Designing an antibody against NusB

The target is the transcription antitermination protein NusB from Gammaproteobacteria: MNASNGLNPAARRKARRFALQGLYEWQLSGNPPWEIEARYRVENAMHKVDLDYFHDLLHGVPPESDALDALFTPHLDRDFAALDPVELATLRIGTFELKHRVDVPMRVVINEGIELAKTFGASESHKYINSILDQLARTLRPHELS

The starting antibody has these heavy (HC) and light (LC) variable domains, each numbered sequentially: VH: EVQLVESGGGLIQPGGSLRLSCAASGFTLSDYFMSWVRQAPGKGLEWVSVILGSGYTNYADSVKGRFTISRDNSKNTLYLQMSSLRAEDTAVYYCARSERVAFAYWGQGTMVTVSS VL: DIQMTQSPFTLSASVGDRVTITCRASQSIIILLNWYQQKPGKAPKLLIYAADKLQSGVPSRFSGSESGTDFTLTISSLQPEDFATYYCQQDLRYPYTFGQGTKVEIK

Backbone model:
Amino acid sequence: MNASNGLNPAARRKARRFALQGLYEWQLSGNPPWEIEARYRVENAMHKVDLDYFHDLLHGVPPESDALDALFTPHLDRDFAALDPVELATLRIGTFELKHRVDVPMRVVINEGIELAKTFGASESHKYINSILDQLARTLRPHELS
Amino acid sequence: EVQLVESGGGLIQPGGSLRLSCAASGFTLSDYFMSWVRQAPGKGLEWVSVILGSGYTNYADSVKGRFTISRDNSKNTLYLQMSSLRAEDTAVYYCARSERVAFAYWGQGTMVTVSS
Amino acid sequence: DIQMTQSPFTLSASVGDRVTITCRASQSIIILLNWYQQKPGKAPKLLIYAADKLQSGVPSRFSGSESGTDFTLTISSLQPEDFATYYCQQDLRYPYTFGQGTKVEIK
């Protein structure tokens, strides 16, 4: 279902939520993105999901994950190996969006990362995600700083 | 084996239009980020445009509003529609596939000359 | 935009020489720096990605390193097929930008 005015933030938010779950699965199992997407489309009601955006995140993050990790790792307060898998997937999504989806304002990327962490992460994960993505946005979106 | 073959270059007058094609084989275009990169004679490389697996696009400021990157998945072919061409658009145009964070595969290029 | 400044523009060397080419980014690009080789009339060829990772099929005499915003391509023992122009490229953020090139010539 497409919104009459083009962008559908609710459909994109759903896309991020499914992408987080798909990337969490990929991180733990190594199941390929095409298999995860095919199964998700069978197992879930996805007619209100921005499927192109879901595809972009689920398929775009894994091949680039080493580079995405290198971008946010300098801002971590702990060893990379100590990251919770939900936090890892959230950071990978946010970093991918900051780098590649210039149509999405950095404040939206950061806010949506916080919401993913609130929905799926531990009680304080959203504060940690906010700190990391805010610092990273200074490097990836210098023209959006005000 | 991965192959990228550009075509559609030629001589065109300023203000004219031209469509470049890049036929891909050995892989599915929509699974990768695809770019156009150009090189003016005797000059360095300049990134022109990218299309992501989702179909999201981005452009260099020098071509924004004049060039359109697109693809036809049924033909596994990437396109660059160029309009309002200028002398400074004269270059060899390469299509390139991103592997990770780099352009790992390139076509051989097609020459576009914009001259009166 | 992130400017990439290569040094030197031209380098004369003999077979067997150790060759070093530098590239400086106008701002931090972390490790998102790639190196390409281009021979006359040919497409560029990826040598190094992510500052120091060797692309498959590229000889081990090529290596990359970084220190802050300074990036280095090293050829440990120059071979006849290595006479070419070398470009660095950042892919931190759009627009992606290349250095102006370093031509390596026979001495």

Nothing here is measured in a lab; every structure and every outcome is a computed prediction.

We begin with HC F33N. HC Phe33, in the first heavy loop, rests against the target's Phe96 and His100. The swap is predicted to be harmful. The asparagine only grazes NusB's Glu64 and His100, probably because a small polar group cannot replace a ring on this aromatic patch.

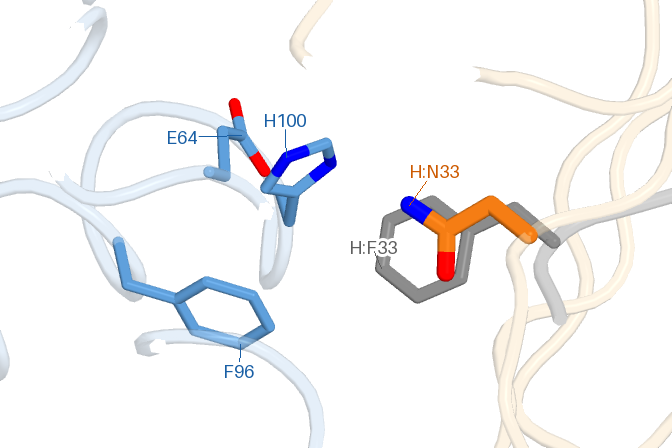
HC F33N beside the target's Glu64, Phe96 and His100, with the old side chain gray, the new one orange and the target blue. Only one of the repeated predictions is pictured each time, with dashes for its possible hydrogen bonds; some don't hold up in repeat predictions, and the text doesn't count them.

The next step combines HC Y56G with LC Y96D. HC Tyr56, in the second heavy loop, lies against the target's Arg101 and Asp103, while LC Tyr96, in the third light loop, brushes its Lys99 and His100. Computed binding goes down sharply. No reliable binding position emerges. Losing two rings may cost too much surface, but we cannot divide the blame.

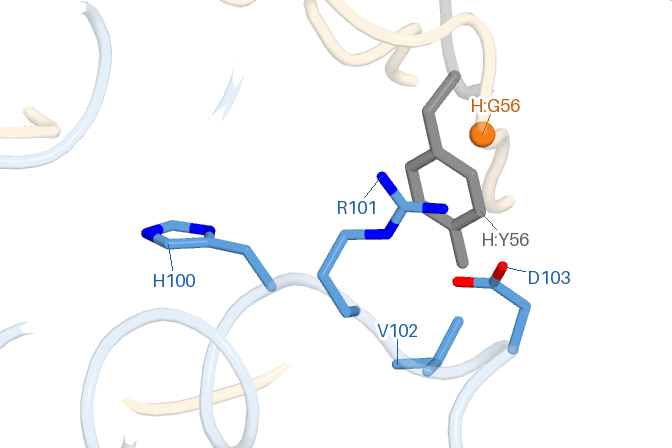
HC Y56G with the target's His100, Arg101, Val102 and Asp103.

Now take HC R100L, in the third heavy loop, where the arginine lightly touches the target's Pro63 and Glu64. This variant is predicted to bind much worse. Leucine keeps only the faint contact with Pro63. Such small contacts hardly explain the drop, though a positive charge near Glu64 may matter.

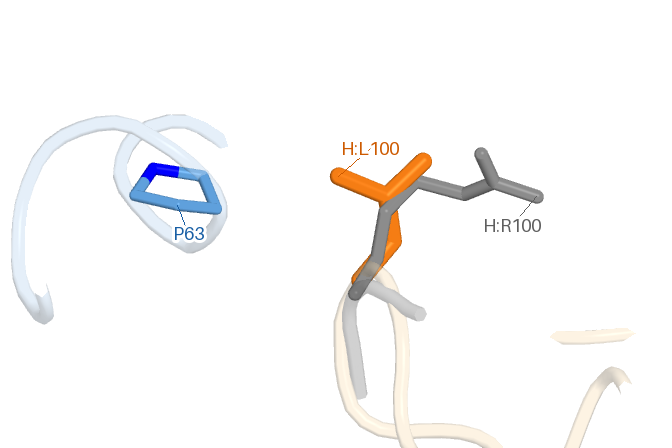
HC R100L with the target's Pro63.

Then comes HC L52F/V101H. HC Leu52 sits against the target's Asp56, and HC Val101 against its Glu64 and Ala67. Predicted binding is improved, and the pair becomes the running best. HC His101 keeps the valine's partners, while HC Phe52 holds on to Asp56 and also reaches NusB's His100 and Arg101. The broader ring plausibly fills more space, although neither swap is tested alone.

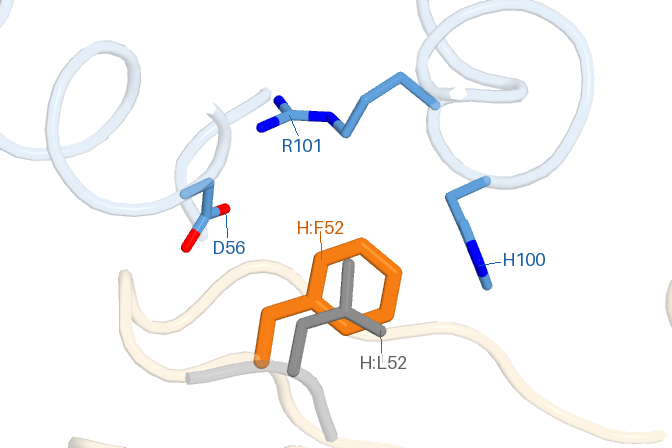
HC L52F with the target's Asp56, His100 and Arg101.

On that background we try HC F33N/S54Y. HC Phe33 covers the target's Phe96 and His100; HC Ser54 nestles against its Asp52 and Asp56, hydrogen bonding to the latter through both side chain and backbone. Predicted binding is greatly reduced. The antibody has no convincing placement. F33N was already unfavorable alone, so the tyrosine's share is uncertain.

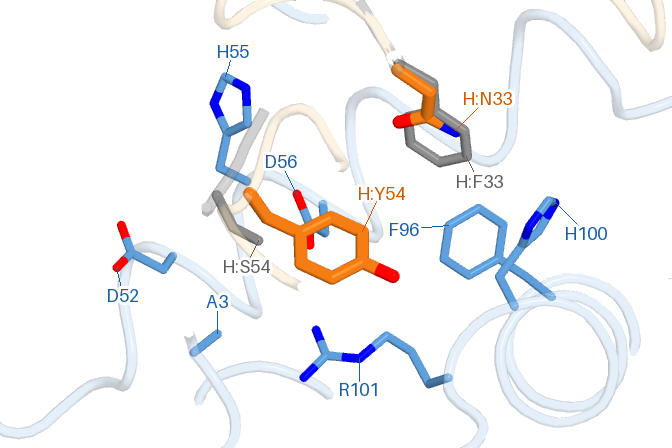
HC F33N/S54Y laid onto the earlier design's pose, with target residues including Asp52, Asp56, Phe96 and His100.

In HC S54Y/Y56E, the swaps replace the serine bonded to the target's Asp56 and the tyrosine lying on its Arg101 and Asp103. The pair is predicted to be very harmful. Again the complex cannot be placed with confidence. Tyrosine may crowd the serine's site, and glutamate brings negative charge toward an already acidic surface.

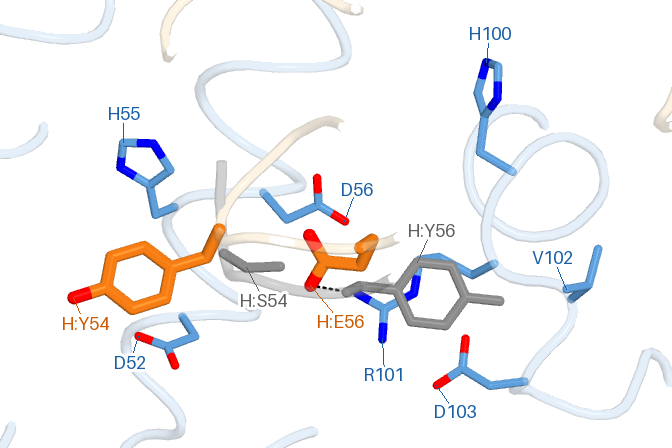
HC S54Y/Y56E with target residues including Asp52, Asp56, Arg101 and Asp103.

Next is HC S30N/S54I. HC Ser30 makes a backbone hydrogen bond with the target's His55, and HC Ser54 has its two bonds to Asp56. Computed binding goes down steeply. HC Asn30 merely skims His55, and HC Ile54 touches only Asp52. HC Phe52 and Tyr56 also shift among their target partners. Losing the hydrogen bonds is a likely cause, since isoleucine has no hydroxyl to offer an aspartate.

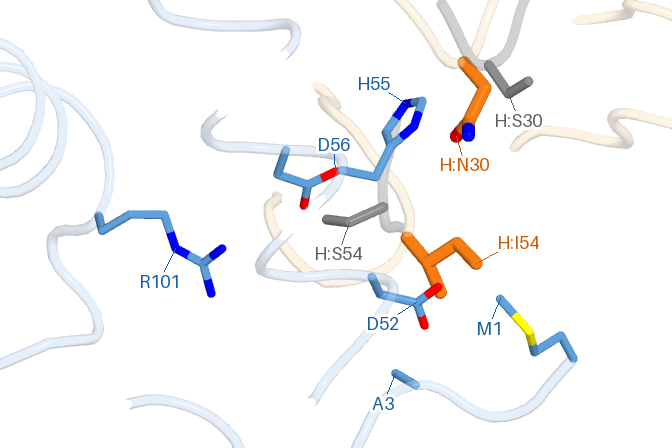
HC S30N/S54I with target residues including Asp52, His55 and Asp56.

With HC G55Y/Y56R, we change a glycine that has no steady contact and the tyrosine that leans on the target's Arg101 and Asp103. The result is predicted to bind far worse than the running best. HC Tyr55 finds no lasting partner, and HC Arg56 puts its positive charge beside NusB's Arg101. HC Ser30 loses its bond to His55, and HC Phe52 its contact with Arg101. Repulsion may contribute, as may losing a glycine that lets the loop turn.

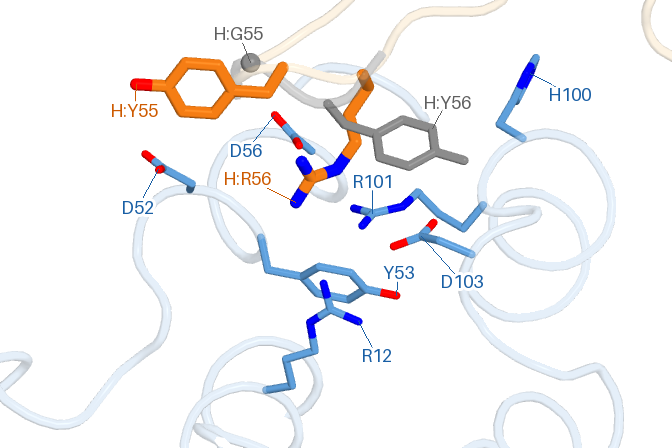
HC G55Y/Y56R with target residues including Asp56, His100, Arg101 and Asp103.

We move to the third light loop for LC R93I. The arginine hydrogen bonds to the backbone of the target's Thr139 and rests on its Leu140 and Pro142. This swap is predicted to be helpful, and it joins the running best. Isoleucine touches all three only lightly, while neighboring LC Leu92 gains contact with NusB's Leu71. A compact nonpolar side chain may suit this greasy patch and let the loop settle, even at the price of a hydrogen bond.

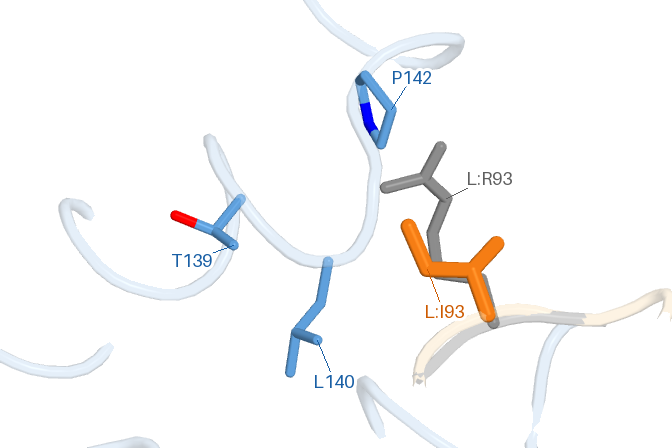
LC R93I with the target's Thr139, Leu140 and Pro142.

The following step is HC T57S/R100K. HC Thr57 has no stable contact with the target, and HC Arg100 now just brushes its Pro63. Computed binding goes up, so both swaps are carried forward. HC Ser57 stays clear of NusB, and HC Lys100 grazes Pro63 and Glu64. Lysine preserves the positive charge near that glutamate, but the contacts do not really explain the gain, and either swap could be responsible.

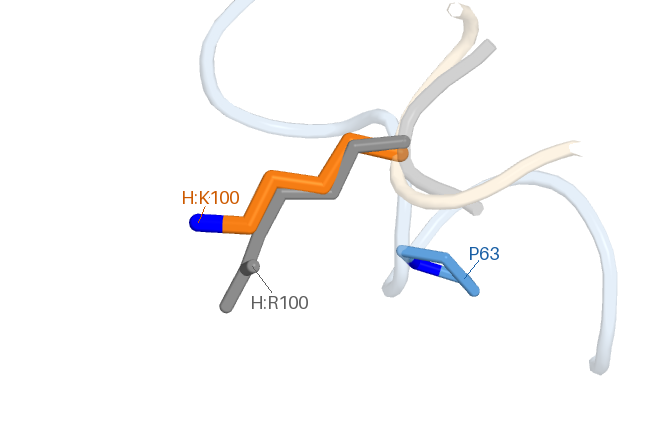
HC R100K with the target's Pro63.

HC K100F then replaces that lysine, with its light hold on the target's Pro63 and Glu64. Predicted binding is strongly reduced. Phenylalanine brushes Pro63 alone, just as leucine did. With two positive residues tolerated and two nonpolar ones costly, charge looks like the important property here.

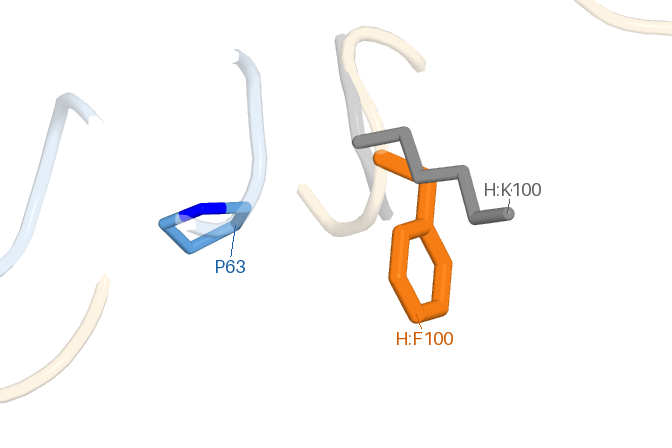
HC K100F with the target's Pro63.

Consider HC Y56Q/N58V. In the running best, HC Tyr56 lies on the target's Arg101 and Asp103 and hydrogen bonds to Asp103, while HC Asn58 barely reaches its Val102. This design is predicted to bind worse. Valine makes firmer contact with Val102, but glutamine keeps only Arg101, and HC Phe52 comes away from Asp56. The added nonpolar contact apparently cannot repay those losses.

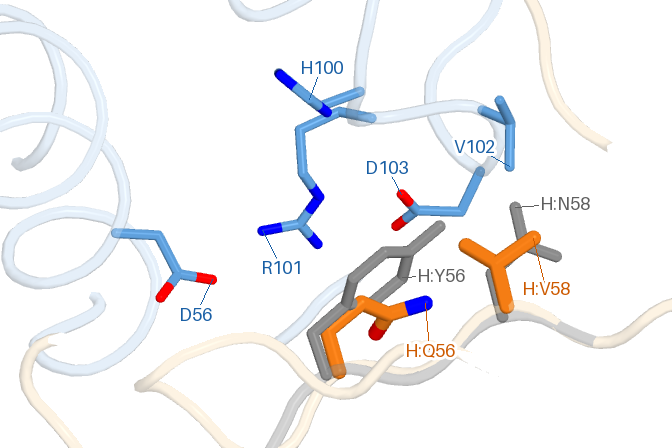
HC Y56Q/N58V with target residues including Arg101, Val102 and Asp103.

Back on the light chain, we have LC L32M/Y94F. LC Leu32, in the first loop, touches the target's Leu71 and Lys99; LC Tyr94 both rests on and hydrogen bonds to its His100. Together the swaps are predicted to be highly harmful. Methionine trades Lys99 for Ala67, and phenylalanine stays on His100 without the hydroxyl needed for the bond. LC Leu92 also loses Leu71, HC His101 loses Glu64, and the HC Tyr56 bond moves from Asp103 to the Val102 backbone. Either swap might be unsettling the wider interface.

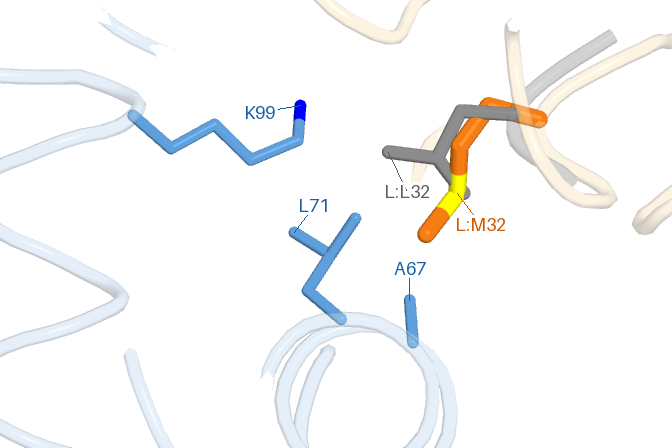
LC L32M with the target's Ala67, Leu71 and Lys99.

Another step pairs HC S54F with LC I31L. HC Ser54 touches the target's Asp52 and bonds twice to its Asp56, and LC Ile31 sits on its Ala70. Computed binding goes down. HC Phe54 adds contact with His55 and keeps the backbone bond, but the side-chain bond is gone. LC Leu31 has no steady partner, and HC Tyr56 slips from Asp103 toward NusB's His100. These losses probably outweigh the ring's extra surface.

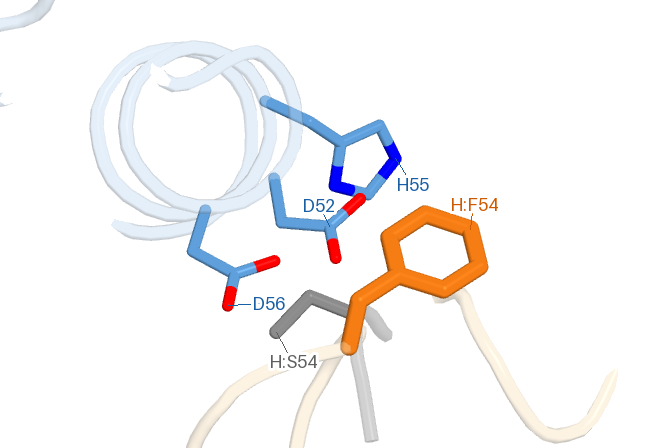
HC S54F with the target's Asp52, His55 and Asp56.

The best design overall carries HC L52F/T57S/R100K/V101H and LC R93I. Its modelled interface is confident, and it is predicted to bind far better than the start: VH: EVQLVESGGGLIQPGGSLRLSCAASGFTLSDYFMSWVRQAPGKGLEWVSVIFGSGYSNYADSVKGRFTISRDNSKNTLYLQMSSLRAEDTAVYYCARSEKHAFAYWGQGTMVTVSS VL: DIQMTQSPFTLSASVGDRVTITCRASQSIIILLNWYQQKPGKAPKLLIYAADKLQSGVPSRFSGSESGTDFTLTISSLQPEDFATYYCQQDLIYPYTFGQGTKVEIK

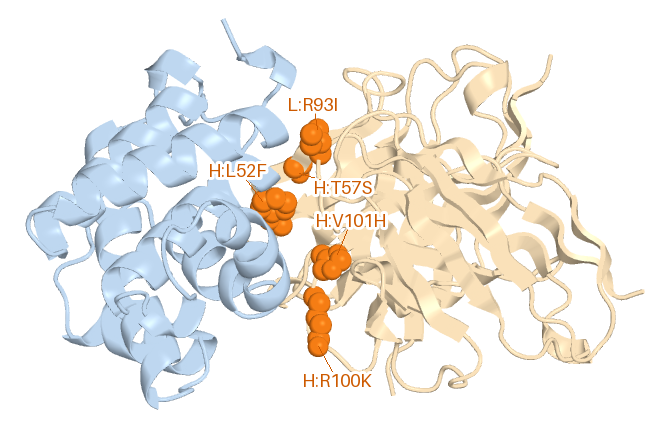
The whole final complex, with the target pale blue, the antibody pale orange and side chains that differ from the start as orange spheres.

So what does NusB want? The predictions favor aromatic rings around its Phe96 and His100, supplied by HC Phe33, HC Phe52 and LC Tyr94, whose hydroxyl bonds to His100. They favor a small hydrogen-bonding residue, HC Ser54, at the target's Asp56, and HC Tyr56 across its Arg101 and Asp103, though those two positions were only changed alongside others. Near the target's Glu64, they favor a positive charge at HC 100, with HC His101 beside it.

On the light chain, the modelled fit uses branched nonpolar side chains, LC Ile30, Ile31, Leu32, Leu92 and Ile93, over the target's Ala70, Leu71, Leu140 and Pro142. LC Tyr96 and the backbone of LC Asp91 hydrogen bond to its Lys99. The predictions argue against asparagine at HC 33 and nonpolar residues at HC 100 and, less certainly, against bulk at HC 54, giving up the tyrosine at HC 56, or changing LC Leu32 and Tyr94 together.